# A nanobody against a Cetobacterium glutaredoxin

The target is a glutaredoxin family protein from Cetobacterium, or possibly one domain of it.

Target sequence: MKIILFTLPTCKYCIPAKELLNDRKDIKIINLESHEELAIKYGIRSVPTLIEERCNEFKSYVGLDQIQEFIKKNTYSKPCCKDN

The site was made mostly of loops. It took in target residues L8 to Y13, around the active-site-like cysteine C11, together with L32 to E36, the stretch from I44 to P48, and V62 to D65. The binder was a 120-residue nanobody, numbered here sequentially along its chain.

Starting design: DVQLVESGGGLVQPGGSLRLSCAASGDTIDNFSFGWYRQAPGKQRELVATIESDGSTNYADSVKGRFTISRDNAKNTVYLQMNSLRPEDTAVYYCNAEKDLEPSLARFYWGQGTLVTVSS

Here is the predicted structure of the unmutated complex.
Amino acid sequence: MKIILFTLPTCKYCIPAKELLNDRKDIKIINLESHEELAIKYGIRSVPTLIEERCNEFKSYVGLDQIQEFIKKNTYSKPCCKDN
Amino acid sequence: DVQLVESGGGLVQPGGSLRLSCAASGDTIDNFSFGWYRQAPGKQRELVATIESDGSTNYADSVKGRFTISRDNAKNTVYLQMNSLRPEDTAVYYCNAEKDLEPSLARFYWGQGTLVTVSS
């Protein structure tokens, strides 16, 4: 399972999003300005957007309010859930 | 939906000037913020200048005093005036628009880019 926060450098709400997740070392932060292909892959049209991806399926948390809902779940990055 | 079309790129000698335009369609730009980004060959895309809906601007250190971002809401267009151009300003320049949506996110849009080449 991968957890990715997508941002842009100009985005006002992206600073608080990073601060809310600052203690999460399992979350990768990707700026979208050089990653349009990822925006297309995950259907991202707004920032900040957090993507929780598991075995080629994903869930989106769009904006600060939904990112706070993700934090309440207390979910952490894990290997893909294929059996081993 | 919003579409952004850049224009005004071209070949210019060092010390020259160009003005880039970013024409928006599909919505009025009154409540949008804009940024100009550039991507040189083999490099990451970088932010160059921003202009907020209230007209506030910010610039990358590499372009301060040489570049000016402006907006004309009546023409639905944002501009980048580039003066004292240098070879290192050679890049594809992209327009970005962001519209703040309540309560806490911004919807973004990109143009397709316009090429600026600064060469003697």

The nanobody laid its CDR3 across this surface, while framework residues Y37, Q44, R45, L47 and W110 met target P9, T10, E33 and S34. All structures here were computed, and every verdict on binding came from a predicted interface score, not a measurement.

## CDR3 and the target's T10 loop

The first mutant carried L105A, in CDR3, where the leucine had rested against target V62 and G63. It ranked better than the starting design and was carried forward. The alanine only grazed the target, but neighbouring binder S104 gained a contact with target G63 and a hydrogen bond to D65. The loop may have settled differently without the leucine.

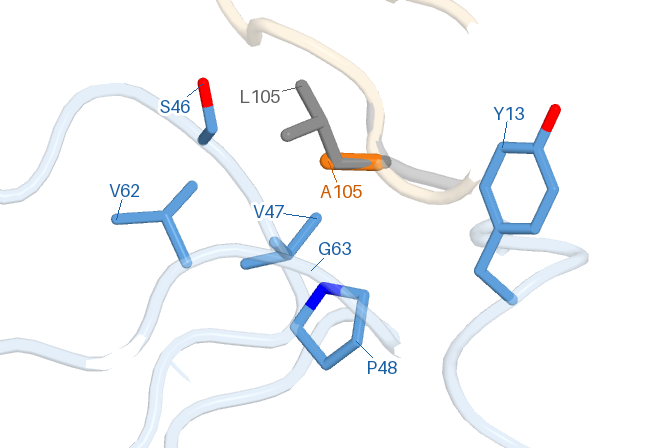
L105A among target Y13, S46, V47, P48, V62 and G63, with the old side chain gray, the new one orange and target residues blue. Here and below, any dashes link polar atoms that lie close in one sampled model; the discussion ignores those that don't recur across predictions.

Next came E98L, replacing a CDR3 glutamate that lay against target T10 and hydrogen-bonded to it. The predicted effect was positive, and the leucine was kept. It still packed on T10, although the hydrogen bond was gone, as were the contacts binder S104 had just gained. Burying a carboxylate is costly, so a nonpolar side chain against the threonine probably made the better trade.

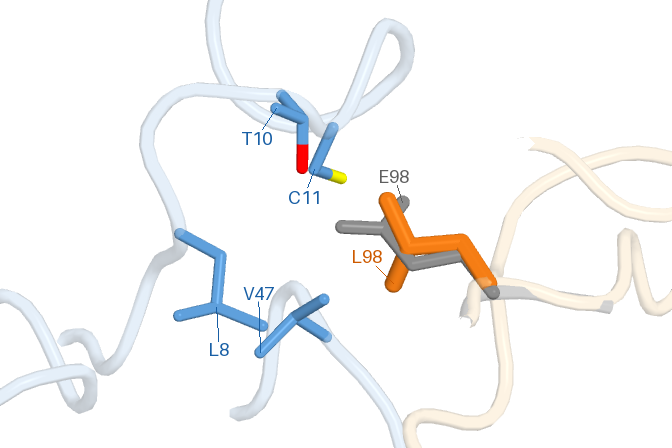
E98L beside target L8, T10, C11 and V47.

T50N in CDR2 was paired with P103G in CDR3. The threonine had touched target T10, and the proline had only brushed Y13 and D65. This mutant was superior by the score, so the best design so far now held L105A, E98L, T50N and P103G. The asparagine stayed on T10, the glycine just reached Y13, and binder S104 lost its side-chain hydrogen bond to the backbone of target L64. These contacts did not explain the gain, and neither replacement could be credited separately.

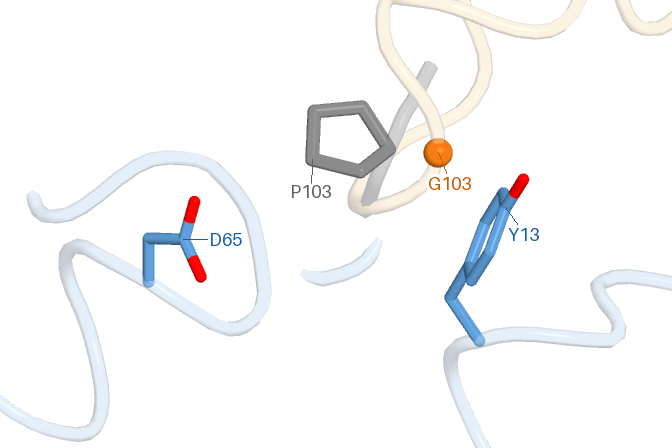
P103G near target Y13 and D65.

## The pocket beside target I44

F108L changed a CDR3 phenylalanine that lay against target L8, L32 and I44 to V47, with a backbone hydrogen bond to target R45. The mutant ranked far worse and was dropped. Leucine kept that bond and the contacts from R45 to V47, but no longer reached L8, L32 or I44. Those residues formed a hydrophobic pocket that apparently needed the length and breadth of a ring.

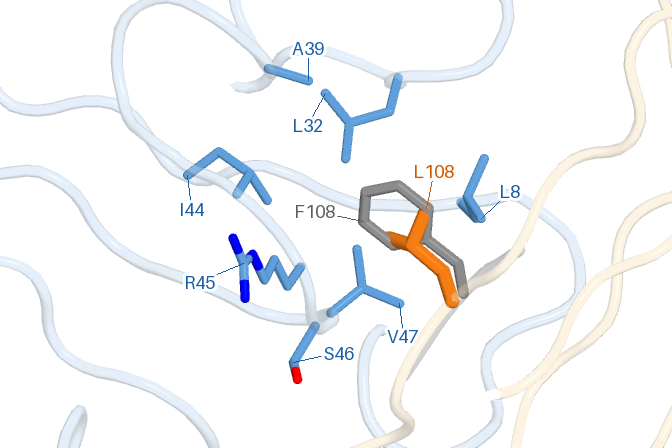
F108L among target L8, L32, A39, I44, R45, S46 and V47.

## The CDR3 tip and target L64

G103R put a long, charged side chain on the binder glycine that had been skimming target Y13. The predicted effect was neutral, and glycine stayed. The arginine made a backbone hydrogen bond with target L64 but no salt bridge to nearby D65, so its charge seemed to go unused.

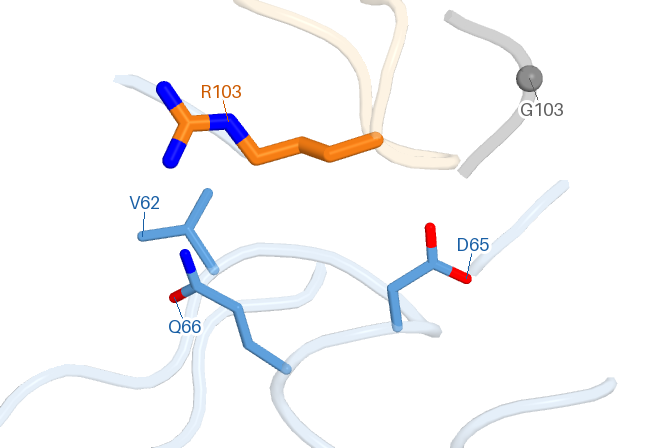
G103R near target V62, D65 and Q66, with the old binder laid onto the new pose.

G103L tested a hydrophobic replacement for the same loosely engaged glycine. It too ranked level with the best design so far and was set aside. The leucine made the backbone bond with target L64 and leaned on D65 and Q66, polar partners that probably offered it little.

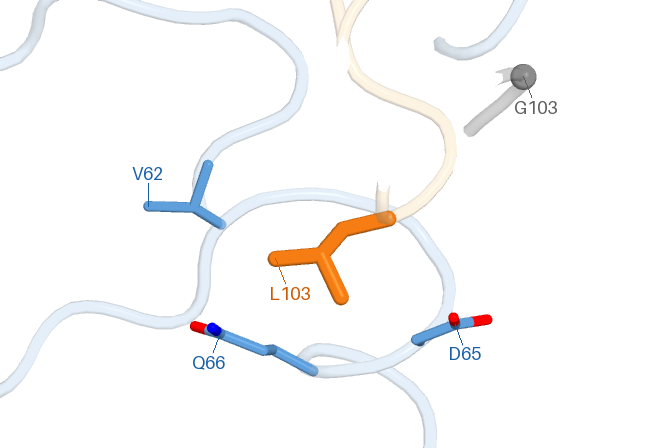
G103L near target V62, D65 and Q66, with the old binder superposed on the new pose.

One residue along, S104T replaced a serine that packed on target L64 and shared a backbone hydrogen bond with it. Affinity was expected to stay about the same, and serine was retained. Threonine preserved the bond and shifted its packing to D65, while the backbone of binder G103 bonded to target Y13. The main chain looked more important here than the side chain.

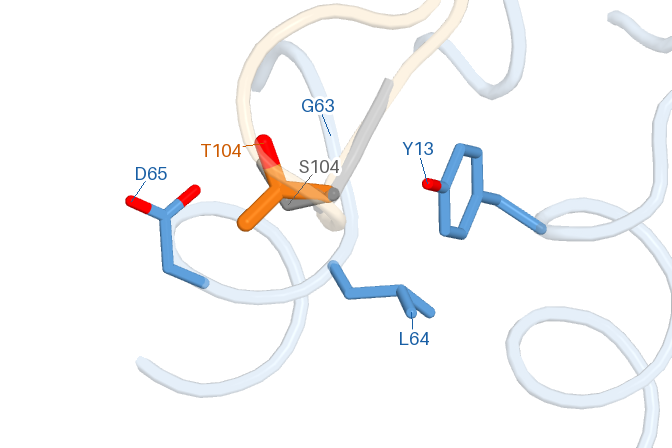
S104T beside target Y13, G63, L64 and D65.

S104G and A105G together removed the serine's side chain from target L64 and the alanine's from its light contacts around P48 and G63. The pair was equivalent by the score and was not adopted. G104 still made the backbone bond to L64, which fitted the idea that these side chains contributed little.

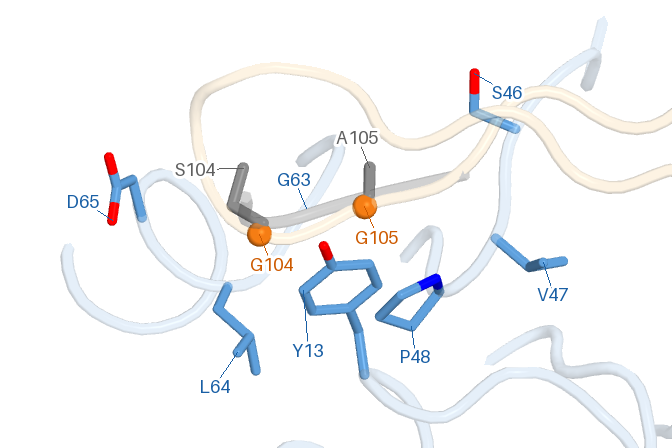
S104G and A105G among target Y13, S46, V47, P48, G63, L64 and D65.

## Around target T10 and K12

N50D introduced a charge at the CDR2 asparagine resting on target T10. The ranking hardly moved, so asparagine remained. Aspartate, nearly identical in shape, made the same contact, suggesting that this spot was indifferent to the added charge.

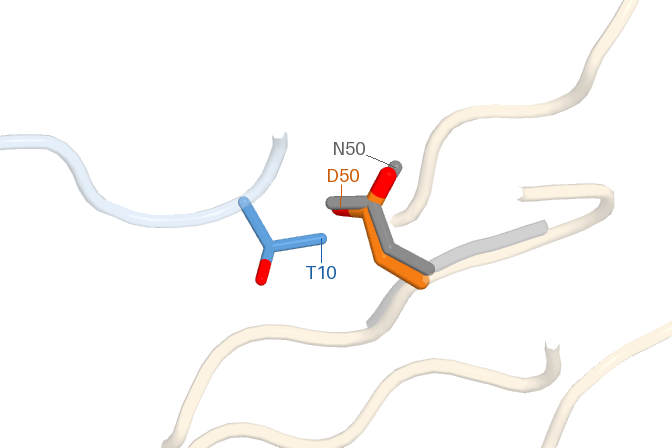
N50D next to target T10.

D100N made the reverse exchange in CDR3, where the aspartate formed a salt bridge with target K12 and both packed on and hydrogen-bonded to Y13. The predicted effect was negligible, and aspartate stayed. Asparagine kept only the packing, and binder Q44 also lost its hydrogen bond to target S34. The salt bridge was perhaps worth little because water competed for both charges.

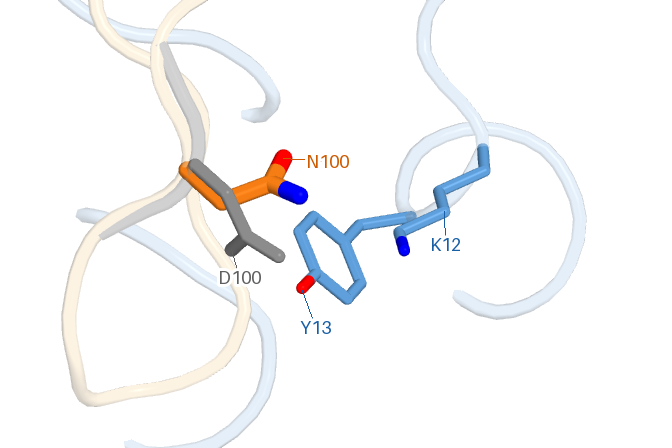
D100N beside target K12 and Y13.

## From target V62 to I44

S104T returned with A105Y, replacing the binder serine on target L64 and the alanine hovering near V62 and G63. This mutant ranked alongside the best design so far without displacing it. Threonine kept the backbone bond and touched G63 and L64, while tyrosine lay on target S46, V62 and G63. Since a large ring fitted at 105, at least beside T104, the earlier gain from alanine was unlikely to be simply a matter of size.

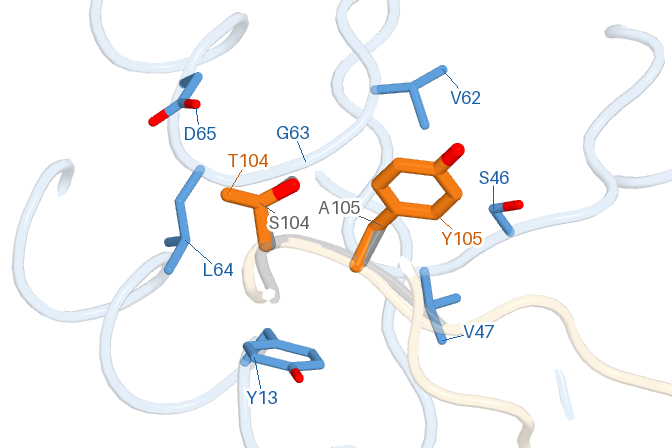
A105Y and S104T among target Y13, S46, V47, V62, G63, L64 and D65.

F108Y added a hydroxyl to the binder ring seated against target L8, L32 and I44. It was neither superior nor inferior by the score, and phenylalanine was retained. Tyrosine preserved the pocket contacts and hydrogen-bonded to the backbone of I44, while binder Q44 lost its bond to target S34. The ring seemed to do the work, with the new bond perhaps only repaying the cost of burying a hydroxyl.

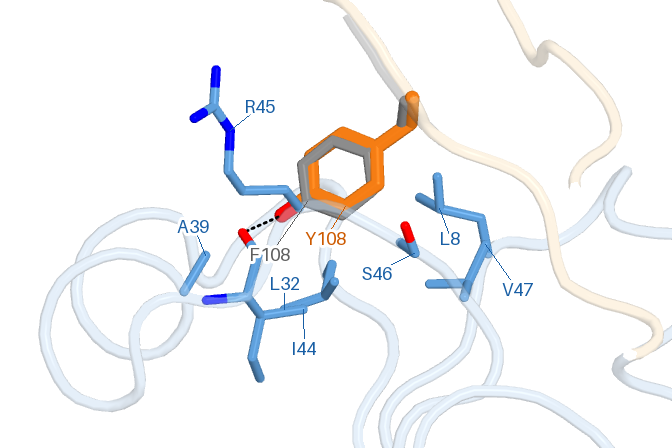
F108Y among target L8, L32, A39, I44, R45, S46 and V47.

## CDR3 along the target's C11 to Y13 segment

D100W placed a bulky aromatic where the binder aspartate had paired with target K12 and Y13. No real change in affinity was predicted, and it was left out. Tryptophan spread over C11, K12 and Y13 without the polar bonds. As with asparagine, giving up the salt bridge appeared to cost little.

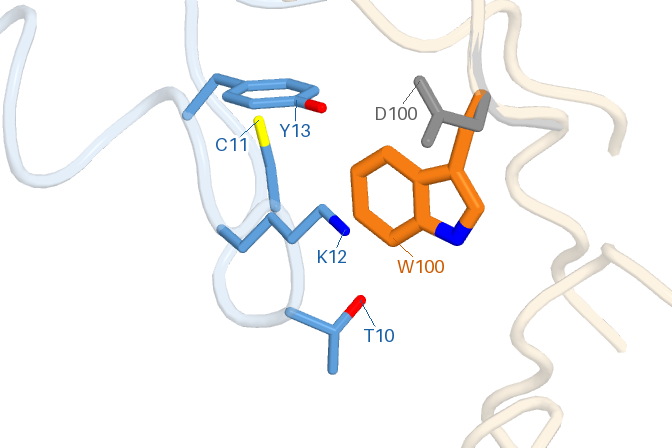
D100W beside target T10, C11, K12 and Y13.

G103T gave a branched side chain to the binder glycine at the fringe of target Y13. The rank was essentially unchanged, so glycine stayed. Threonine made only glancing contact with target G63 and L64, and binder D100 lost its hydrogen bond to Y13. Position 103 again behaved like a permissive edge.

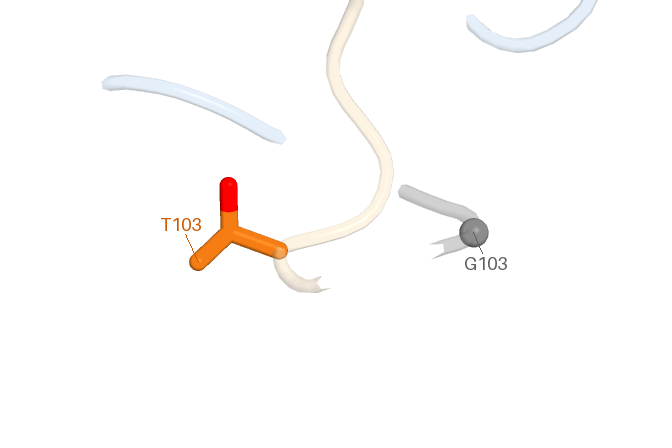
G103T with the old binder laid onto the new pose, and no target residue close enough to draw.

L98Y was combined with G103F. The leucine by then touched target C11 as well as T10, and the glycine lay loosely by Y13. The pair was expected to reduce affinity and was discarded. Tyrosine held on to T10 but lost C11, while phenylalanine only brushed Y13. Given the tolerance at 103, a poor fit at 98 was the likelier cause, though neither replacement was tested alone.

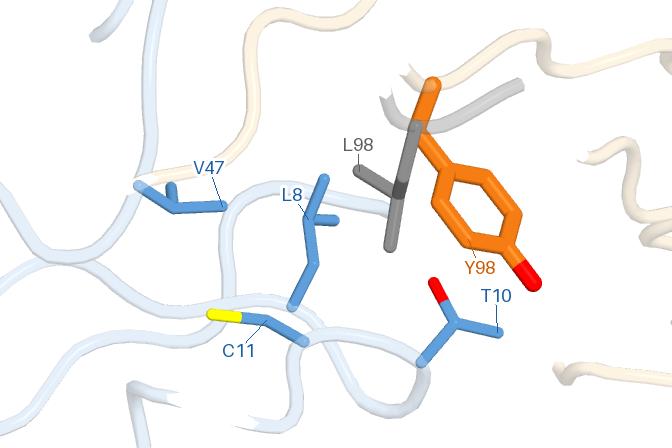
L98Y beside target L8, T10, C11 and V47.

## Target L64 and the I44 pocket

S104A and F108Y changed both the binder serine on target L64 and the phenylalanine in the L8, L32 and I44 pocket. Their joint predicted effect was neutral, and neither was kept. Alanine touched target Y13 and L64, and tyrosine again bonded to the I44 backbone. The main-chain bonds and the ring all survived, which probably explained the tie.

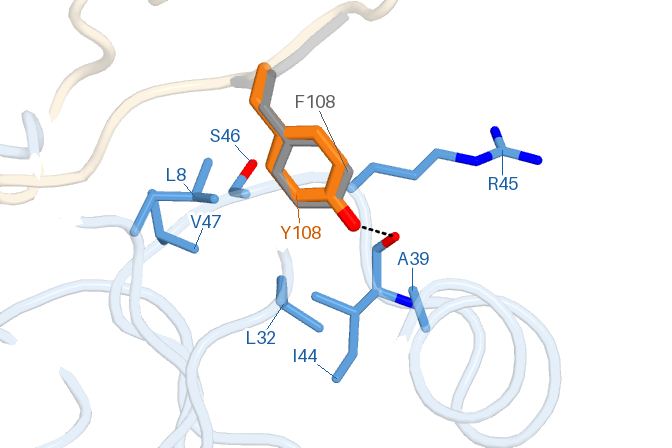
F108Y in the pocket near target L8, L32, A39, I44, R45, S46 and V47.

S104W put a much larger residue in place of the serine bonded to target L64. It ranked about the same, leaving the best design so far unchanged. Tryptophan covered target Y13, L64 and D65 and retained the backbone bond, as every residue tried at 104 had. The extra surface apparently added little.

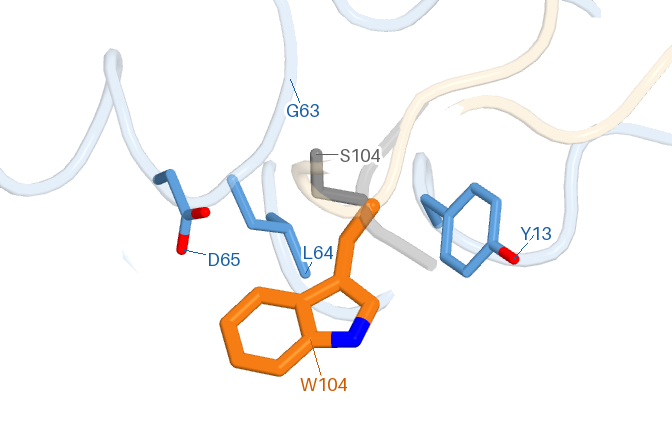
S104W beside target Y13, G63, L64 and D65.

## What the target wanted

The overall best design carried T50N, E98L, P103G and L105A. It ranked far better than the start, and its interface was predicted with confidence.

Final design: DVQLVESGGGLVQPGGSLRLSCAASGDTIDNFSFGWYRQAPGKQRELVANIESDGSTNYADSVKGRFTISRDNAKNTVYLQMNSLRPEDTAVYYCNALKDLEGSAARFYWGQGTLVTVSS

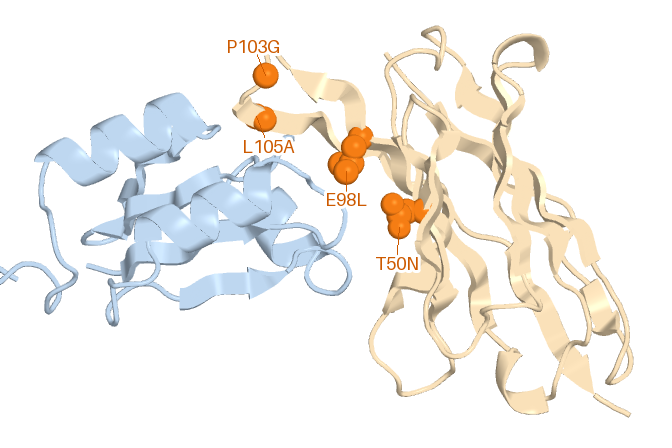
The final complex, with the target pale blue, the binder pale orange and the side chains that differ from the start as orange spheres.

Above all, the predictions favored an aromatic ring at binder 108, either phenylalanine or tyrosine, reaching target L8, L32 and I44. At 98 they favored leucine over glutamate against target T10 and C11. CDR3 was also held by main-chain hydrogen bonds from 104 to target L64, from 106 to target V47 and from 108 to target R45. The framework added contacts around target P9, T10 and E33 to E36, including a salt bridge from binder R45 to E36, and binder D1 paired with target R45. These framework residues were never varied, so their worth remained unknown.

Binder positions 100, 103 and 104 accepted very different side chains, and 50 took asparagine or aspartate, but added bulk or charge there brought no predicted gain. At 105, alanine was favored over leucine, while glycine and tyrosine matched it when paired with replacements at 104. The predictions argued most strongly against leucine at 108, which left the pocket unfilled, and more mildly against glutamate at 98, leucine at 105 and the combination of Y98 with F103.